Designing a nanobody against an ABM domain protein

How can a few antibody loops cover a surface that mixes greasy and aromatic side chains with charged ones? Burying the first kind is generally favorable, while burying a charge without a partner is costly. That is the problem posed by this site, formed from the strands, helices and loops of an ABM domain-containing protein from Pseudomonadota. Every structure and binding effect described here is computed, and none has been measured.

Target sequence: MKHLIVSYAIKPDLVEENARLIRAVFDELNAQSPKGLRYAALRDDNGRFVHIVEQADGAPGLEEHASFRAFQKSFGDRCSARPEVRELAIIGAYAMMQDAAEYPAAG

Starting nanobody (VHH): QVQLQESGGGLVQAGGSLRLSCAASGNISKALTVGWYRQAPGKEREFVAGIVLWLPYYADSVKGRFTISRDNAKNTVYLQMNSLKPEDTAVYYCAARWPGTREFYWGQGTQVTVSS

The two are predicted to dock like this:
Amino acid sequence: MKHLIVSYAIKPDLVEENARLIRAVFDELNAQSPKGLRYAALRDDNGRFVHIVEQADGAPGLEEHASFRAFQKSFGDRCSARPEVRELAIIGAYAMMQDAAEYPAAG
Amino acid sequence: QVQLQESGGGLVQAGGSLRLSCAASGNISKALTVGWYRQAPGKEREFVAGIVLWLPYYADSVKGRFTISRDNAKNTVYLQMNSLKPEDTAVYYCAARWPGTREFYWGQGTQVTVSS
């Protein structure tokens, strides 16, 4: 299983458009509940975005989703510099990346 | 040892199109980065286009004219080059990086010559 982090910066005028495209991806993923994928996207106040991805071998990729292809379209025009990818080893995780109002708690 | 082999170069008139292919011996679907670079005579090798995980990115000089793509079933990376200009004349190299290594693997290159 790959544990990857992808980071990039978005031109100031296009930050909200980039976020909107990403929200559409999560709307689709939450509706379809595909297996073998764990995925989070975050942004800071300065137009930097981070995607954290775990994907099981043989699982369908993000690019099989129309909303993800829409996010990819013209990405280079929104991005202010080449994206970076790093491979990560997990040391630990605890109850992260959920707001109680935004995502239901497990249970 | 992963091997990359470019094909599809040649001579073309300005305004024309070419599609470069890069066949890989390693599993291209698992590559972290795949891309194309070029080197004109007397110049340093320069970035043309790449896919970082699943994010395509292009040099300003080729935006709107070139398209990078990856076909995982054929284990091949493509560079579609449209509206070619004499300034695009160069040897084009395929490059890729896989998990567990910091170094890129490079192909041997394919010549693209654009005549006016």

Numbering runs sequentially along each chain and follows no antibody scheme. Target residues are always marked as such, and all others belong to the nanobody. Each variant is made from the current lead, initially the starting design, and compared with it.

1. Q: What does L55I+P99S do? A: Predicted affinity decreases sharply, and the variant has no reliable pose. In the lead, L55 of CDR2 nestles against target Y8, F71, F75 and P83, whereas P99 of CDR3 only grazes target E87. Isoleucine branches closer to the backbone than leucine and may fit this aromatic cluster poorly, but the two mutations are not separated here.

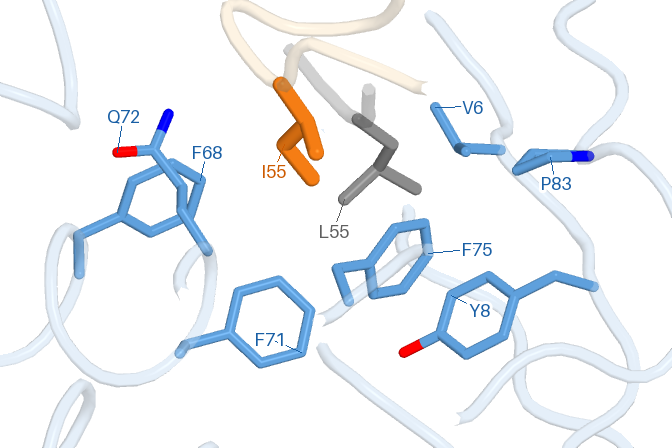
L55I near target Y8, F71, F75 and P83, with the old side chain in gray, the new one in orange and target residues in blue. These views use one predicted model apiece and draw its polar contacts as dashes; the text counts only contacts that most of the models share.

2. Q: How does P56Q+T101N fare? A: Predicted affinity is essentially unchanged, so the lead stays. P56 in CDR2 brushes target Q72, F75 and G76, and glutamine still brushes the last two. Position 101 in CDR3 makes no lasting contact as either residue, so little is at stake at the interface.

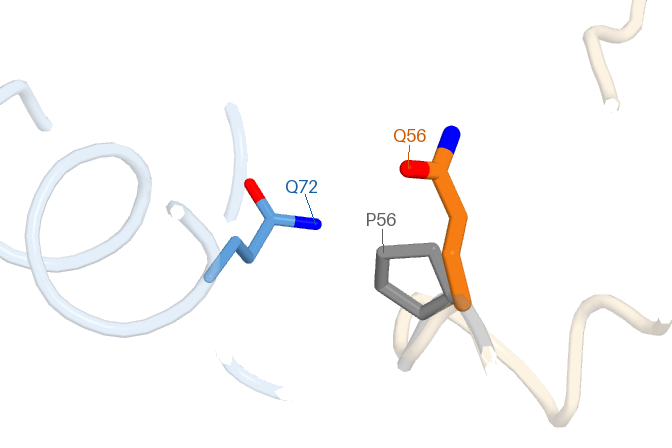
P56Q beside target Q72.

3. Q: What follows from L53V+Y57R, both in CDR2? A: There is a large decrease in predicted affinity, with no dependable pose. L53 rests on target strand residues L4 and V6, and Y57 lies against target C79, A81, R82 and P83. Arginine removes that ring and may bring a positive charge near target R82, though the shorter valine could also contribute.

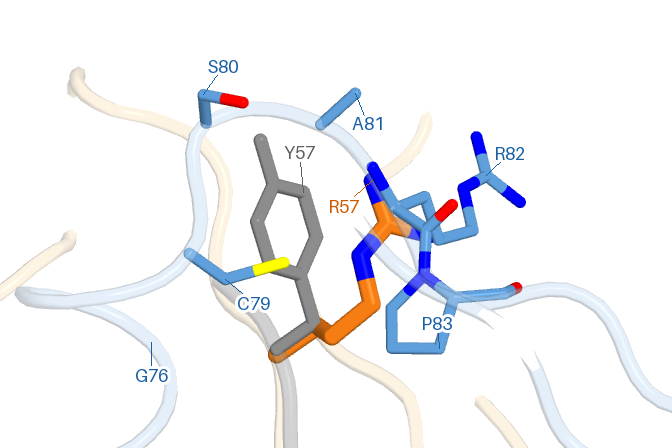
Y57R, laid onto the earlier design's pose, near target C79, A81, R82 and P83.

4. Q: What does T101N do alone? A: Predicted affinity holds about level, and the lead is retained. Neither small polar side chain engages the target steadily, which probably explains why the swap matters so little.

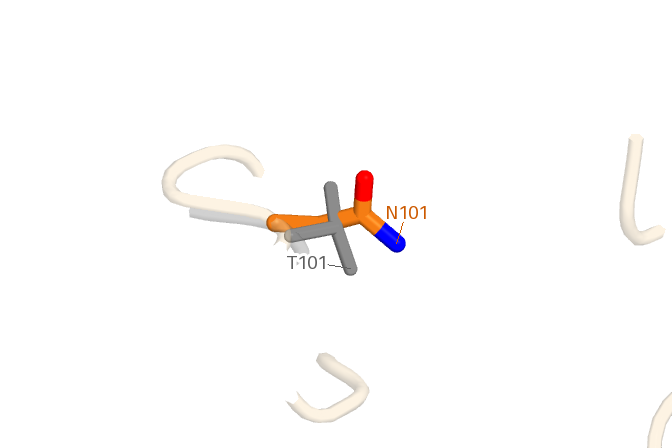
T101N, with no target residue close enough to be drawn.

5. Q: What is the effect of L32F+Y57R? A: Predicted affinity decreases steeply, and the pose becomes uncertain. L32 in CDR1 contacts target L4, where phenylalanine would need more room. Y57R has now accompanied two large losses with different partners, casting suspicion on replacing the ring that covers the target loop around R82, without clearing L32F.

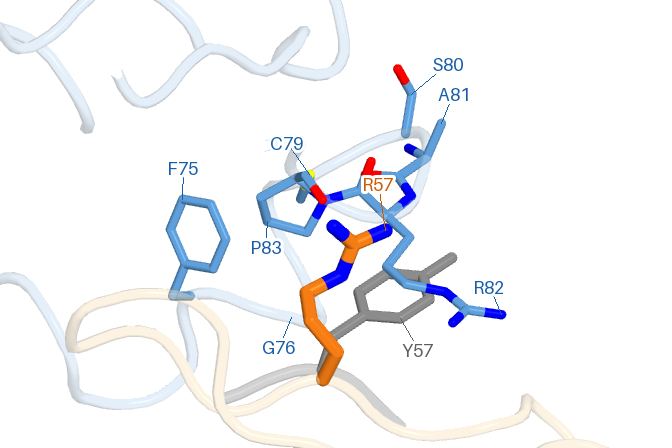
Y57R, laid onto the earlier design's pose, with target F75, G76 and C79 through P83.

6. Q: How does L53M+L55Y compare with the lead? A: It brings a large decrease in predicted affinity and no trustworthy pose. Flexible methionine replaces the leucine on target L4 and V6, while tyrosine puts a rigid ring and a hydroxyl where L55 meets target Y8, F71 and F75. Crowding among those aromatics is plausible, but either mutation could be responsible.

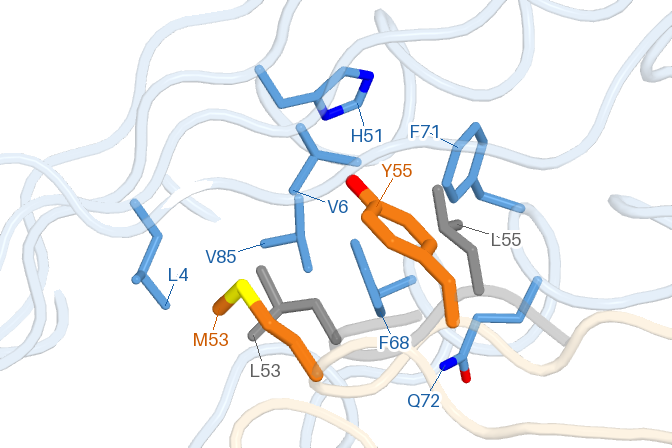
L55Y and L53M near target L4, V6, H51, F68 and F71.

7. Q: What happens with L55N+P99V? A: Predicted affinity decreases greatly, and the binder cannot be placed with confidence. Asparagine is roughly leucine's size, but its polar amide is a poor match for target F71 and F75. Since P99 hardly reaches target E87, position 55 is the likelier cause, although losing proline could also alter CDR3.

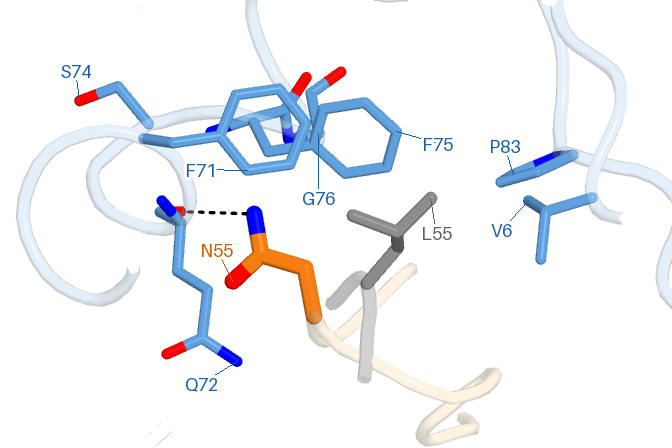
L55N near target V6, F71, F75 and P83.

8. Q: What does W54E+G100Y do? A: Again predicted affinity decreases sharply, leaving no credible pose. W54 in CDR2 spreads across target H51, V53, L62, E63 and F68, and its backbone hydrogen-bonds to target Q72. Glutamate gives up that broad surface and could repel target E63. Tyrosine at 100 may also disturb the CDR3 backbone hydrogen bond from G100 to target E87, so the blame cannot be assigned.

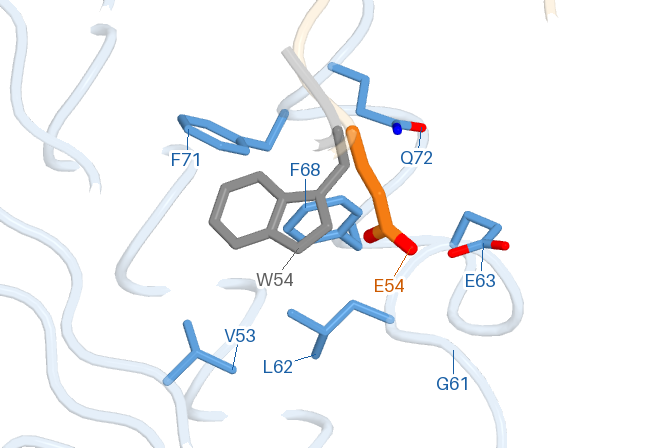
W54E near target V53, L62, E63, F68 and Q72.

9. Q: Where does P56I+Y57N lead? A: It gives a large decrease in predicted affinity and an unresolved pose. P56 makes only glancing contact, but a short asparagine could hardly span target C79, A81, R82 and P83 as Y57 does. As with arginine, loss of the ring may be the problem, though isoleucine at 56 could add to it.

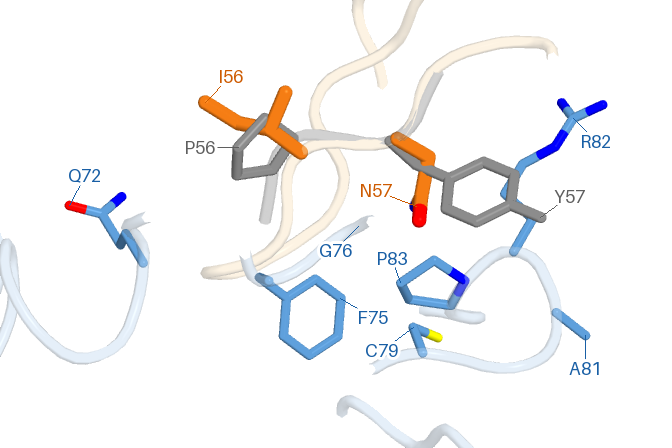
Y57N and P56I, laid onto the earlier design's pose, near target F75, C79, R82 and P83.

10. Q: What comes of V52Y+P99S? A: Predicted affinity increases, and this variant becomes the current lead. V52 in CDR2 lay against target P83, E84 and V85; tyrosine trades target E84 for target R82, whose long side chain can suit an aromatic ring. S99 only skims target E87, as proline did. W54 gains contact with target V6, while L55 loses target P83. The tyrosine looks the likelier contributor, but it is not tested alone. Tolerance of P99S here also points toward L55I as the trouble in variant 1.

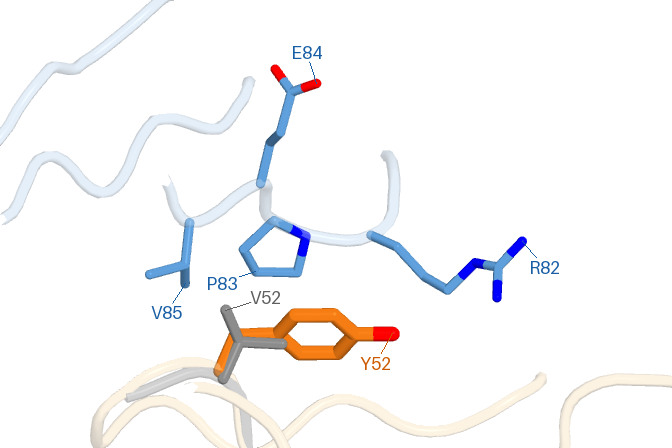
V52Y beside target R82, P83, E84 and V85.

11. Q: How does P56Q+T101N fare on this lead? A: Predicted affinity decreases sharply and the pose is no longer reliable, so the pair is dropped. P56 just brushes target F75 and G76, and T101 has no stable contact. These contacts do not explain why a pair that was neutral in variant 2 is now so costly.

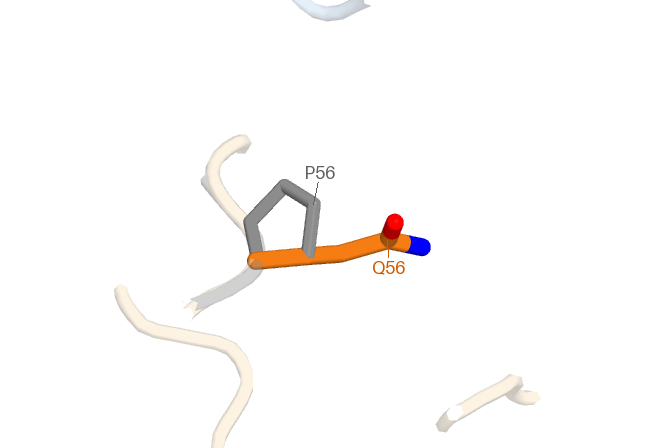
P56Q, laid onto the earlier design's pose, with no target residue close enough to be drawn.

12. Q: What does T33E in CDR1 do? A: Predicted affinity increases, and E33 is carried forward. Threonine scarcely reached target V85, whereas glutamate settles against it, presumably through the nonpolar stem of its longer side chain. L32 also gains target V85, and S99 now hydrogen-bonds to target E87. This single mutation earns the credit, though some of its benefit may come through those other residues.

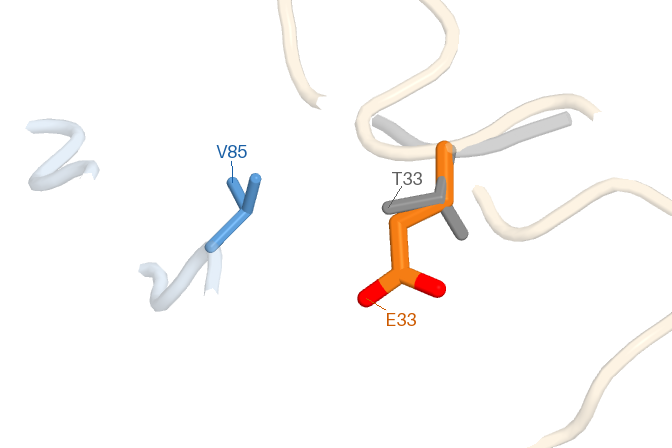
T33E beside target V85.

13. Q: What is the result of V34M+T101N? A: Predicted affinity barely moves, and the lead stands. Neither position 34 in CDR1 nor position 101 holds a contact with the target, before or after. L53 picks up target V85, with no evident benefit.

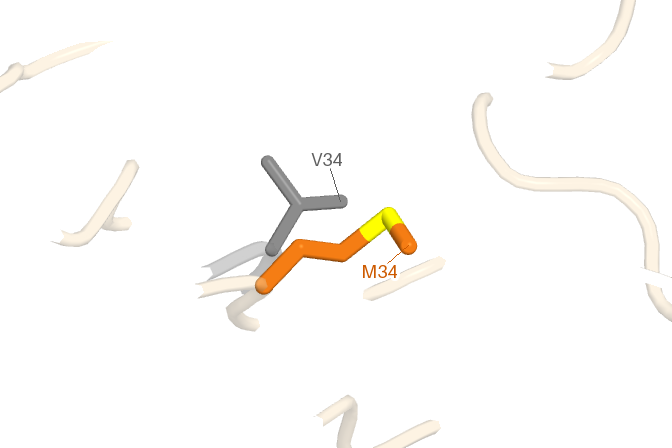
V34M, with no target residue close enough to be drawn.

14. Q: How does L53A+P56Q compare? A: Predicted affinity increases, making this the new lead. Alanine gives up leucine's contacts with target L4 and V6 and sits on target V85, while Q56 stays lightly against target F75 and G76. L32 extends to target R86 and E87, framework K63 hydrogen-bonds to the backbone of target G76, and L55 loses a contact with target V6. The small alanine may let the loops reseat, though neither mutation is isolated. Valine and methionine at 53 came with other suspect mutations, so their results say little about the best size here.

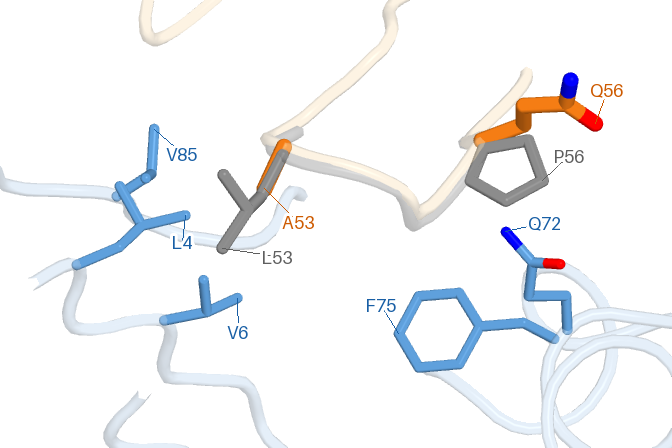
L53A and P56Q near target L4, V6, Q72, F75 and V85.

15. Q: What does T101N+R102A change? A: Predicted affinity stays about the same, and neither mutation is kept. Both CDR3 positions lack steady target contacts in either form, so the charge of R102 appears dispensable.

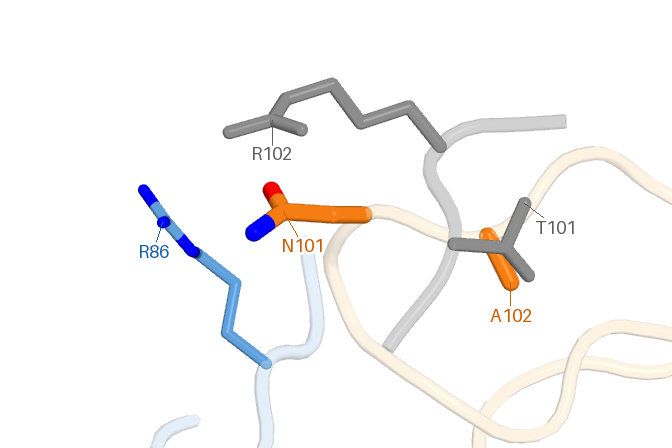
R102A and T101N, with target R86.

16. Q: What happens with L55W? A: Predicted affinity decreases greatly. Tryptophan keeps leucine's contacts with target Y8, F71 and F75 and adds target V6, H51, L62 and F68, but W54 loses target V6 and H51. The new ring seems to intrude on its neighbor's space. Y57 gains target G76, and K63 leaves the like charge of target K11 and forms a salt bridge with target D77, yet these do not compensate. Together with the isoleucine, tyrosine and asparagine variants, this suggests that position 55 needs leucine's particular shape as well as its nonpolar character.

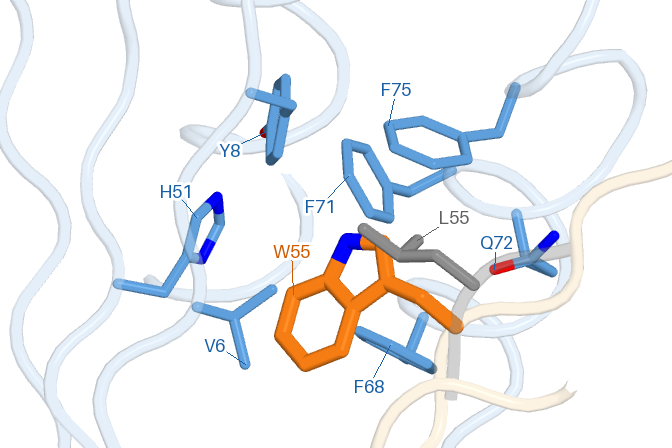
L55W among target V6, Y8, H51, F68, F71 and F75.

17. Q: What is the effect of Y57T+R97N? A: Predicted affinity decreases, and the lead is unchanged. Threonine reaches only target F75, abandoning tyrosine's hold on target C79, A81, R82 and P83. In CDR3, asparagine loses the hydrogen bond from R97 to the backbone of target V85. L55 regains target P83 and K63 forms a salt bridge with target D77, apparently too little to offset two shortened side chains whose separate costs are unknown.

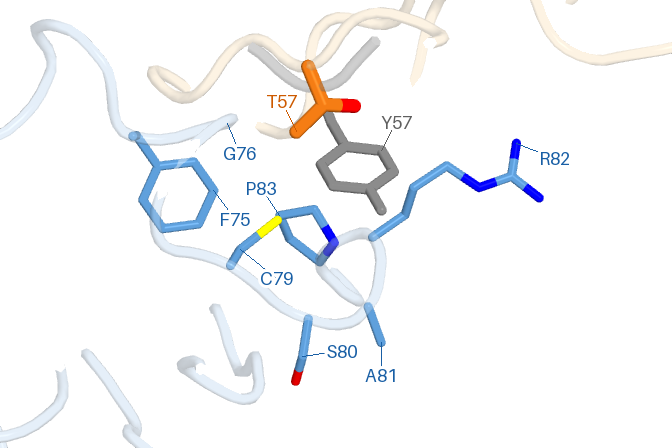
Y57T near target F75, C79, A81, R82 and P83.

The best design overall is variant 14, which carries T33E+V52Y+L53A+P56Q+P99S. Its predicted affinity is far higher than that of the start, and its interface is modelled with confidence.

Final sequence: QVQLQESGGGLVQAGGSLRLSCAASGNISKALEVGWYRQAPGKEREFVAGIYAWLQYYADSVKGRFTISRDNAKNTVYLQMNSLKPEDTAVYYCAARWSGTREFYWGQGTQVTVSS

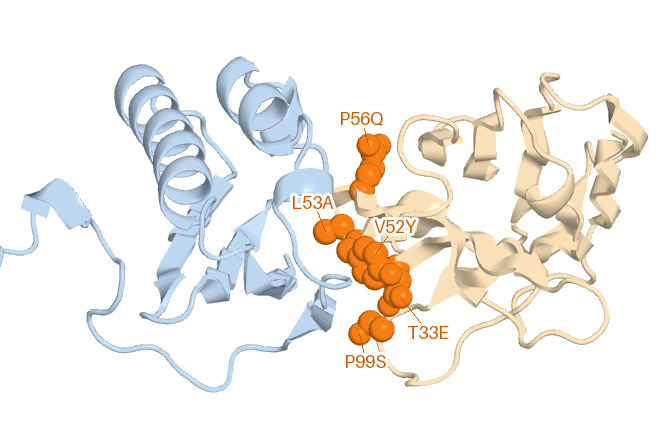
The final complex, with the target in pale blue, the binder in pale orange and the side chains that differ from the start as orange spheres.

For this target, the predictions favor a nonpolar center supplied by CDR2: a broad tryptophan at 54 against target V6, H51, V53, L62 and F68, and leucine at 55 against target Y8, F71 and F75. They favor aromatic cover for the target loop around R82 and P83, from tyrosines at 52 and 57 supported by framework Y37 and F47. Along target V85 to E87, the preferred combination is L32, a small alanine at 53, glutamate at 33, and hydrogen bonds from R97 and S99. Positions 34, 101 and 102 offer little in the substitutions tried, and glutamine at 56 depends on its context. The predictions argue against enlarging or reshaping L55 or making it polar, and, from paired mutations only, against an acid at 54 or loss of the ring at 57. They also caution against adding contacts at the expense of a neighbor's fit.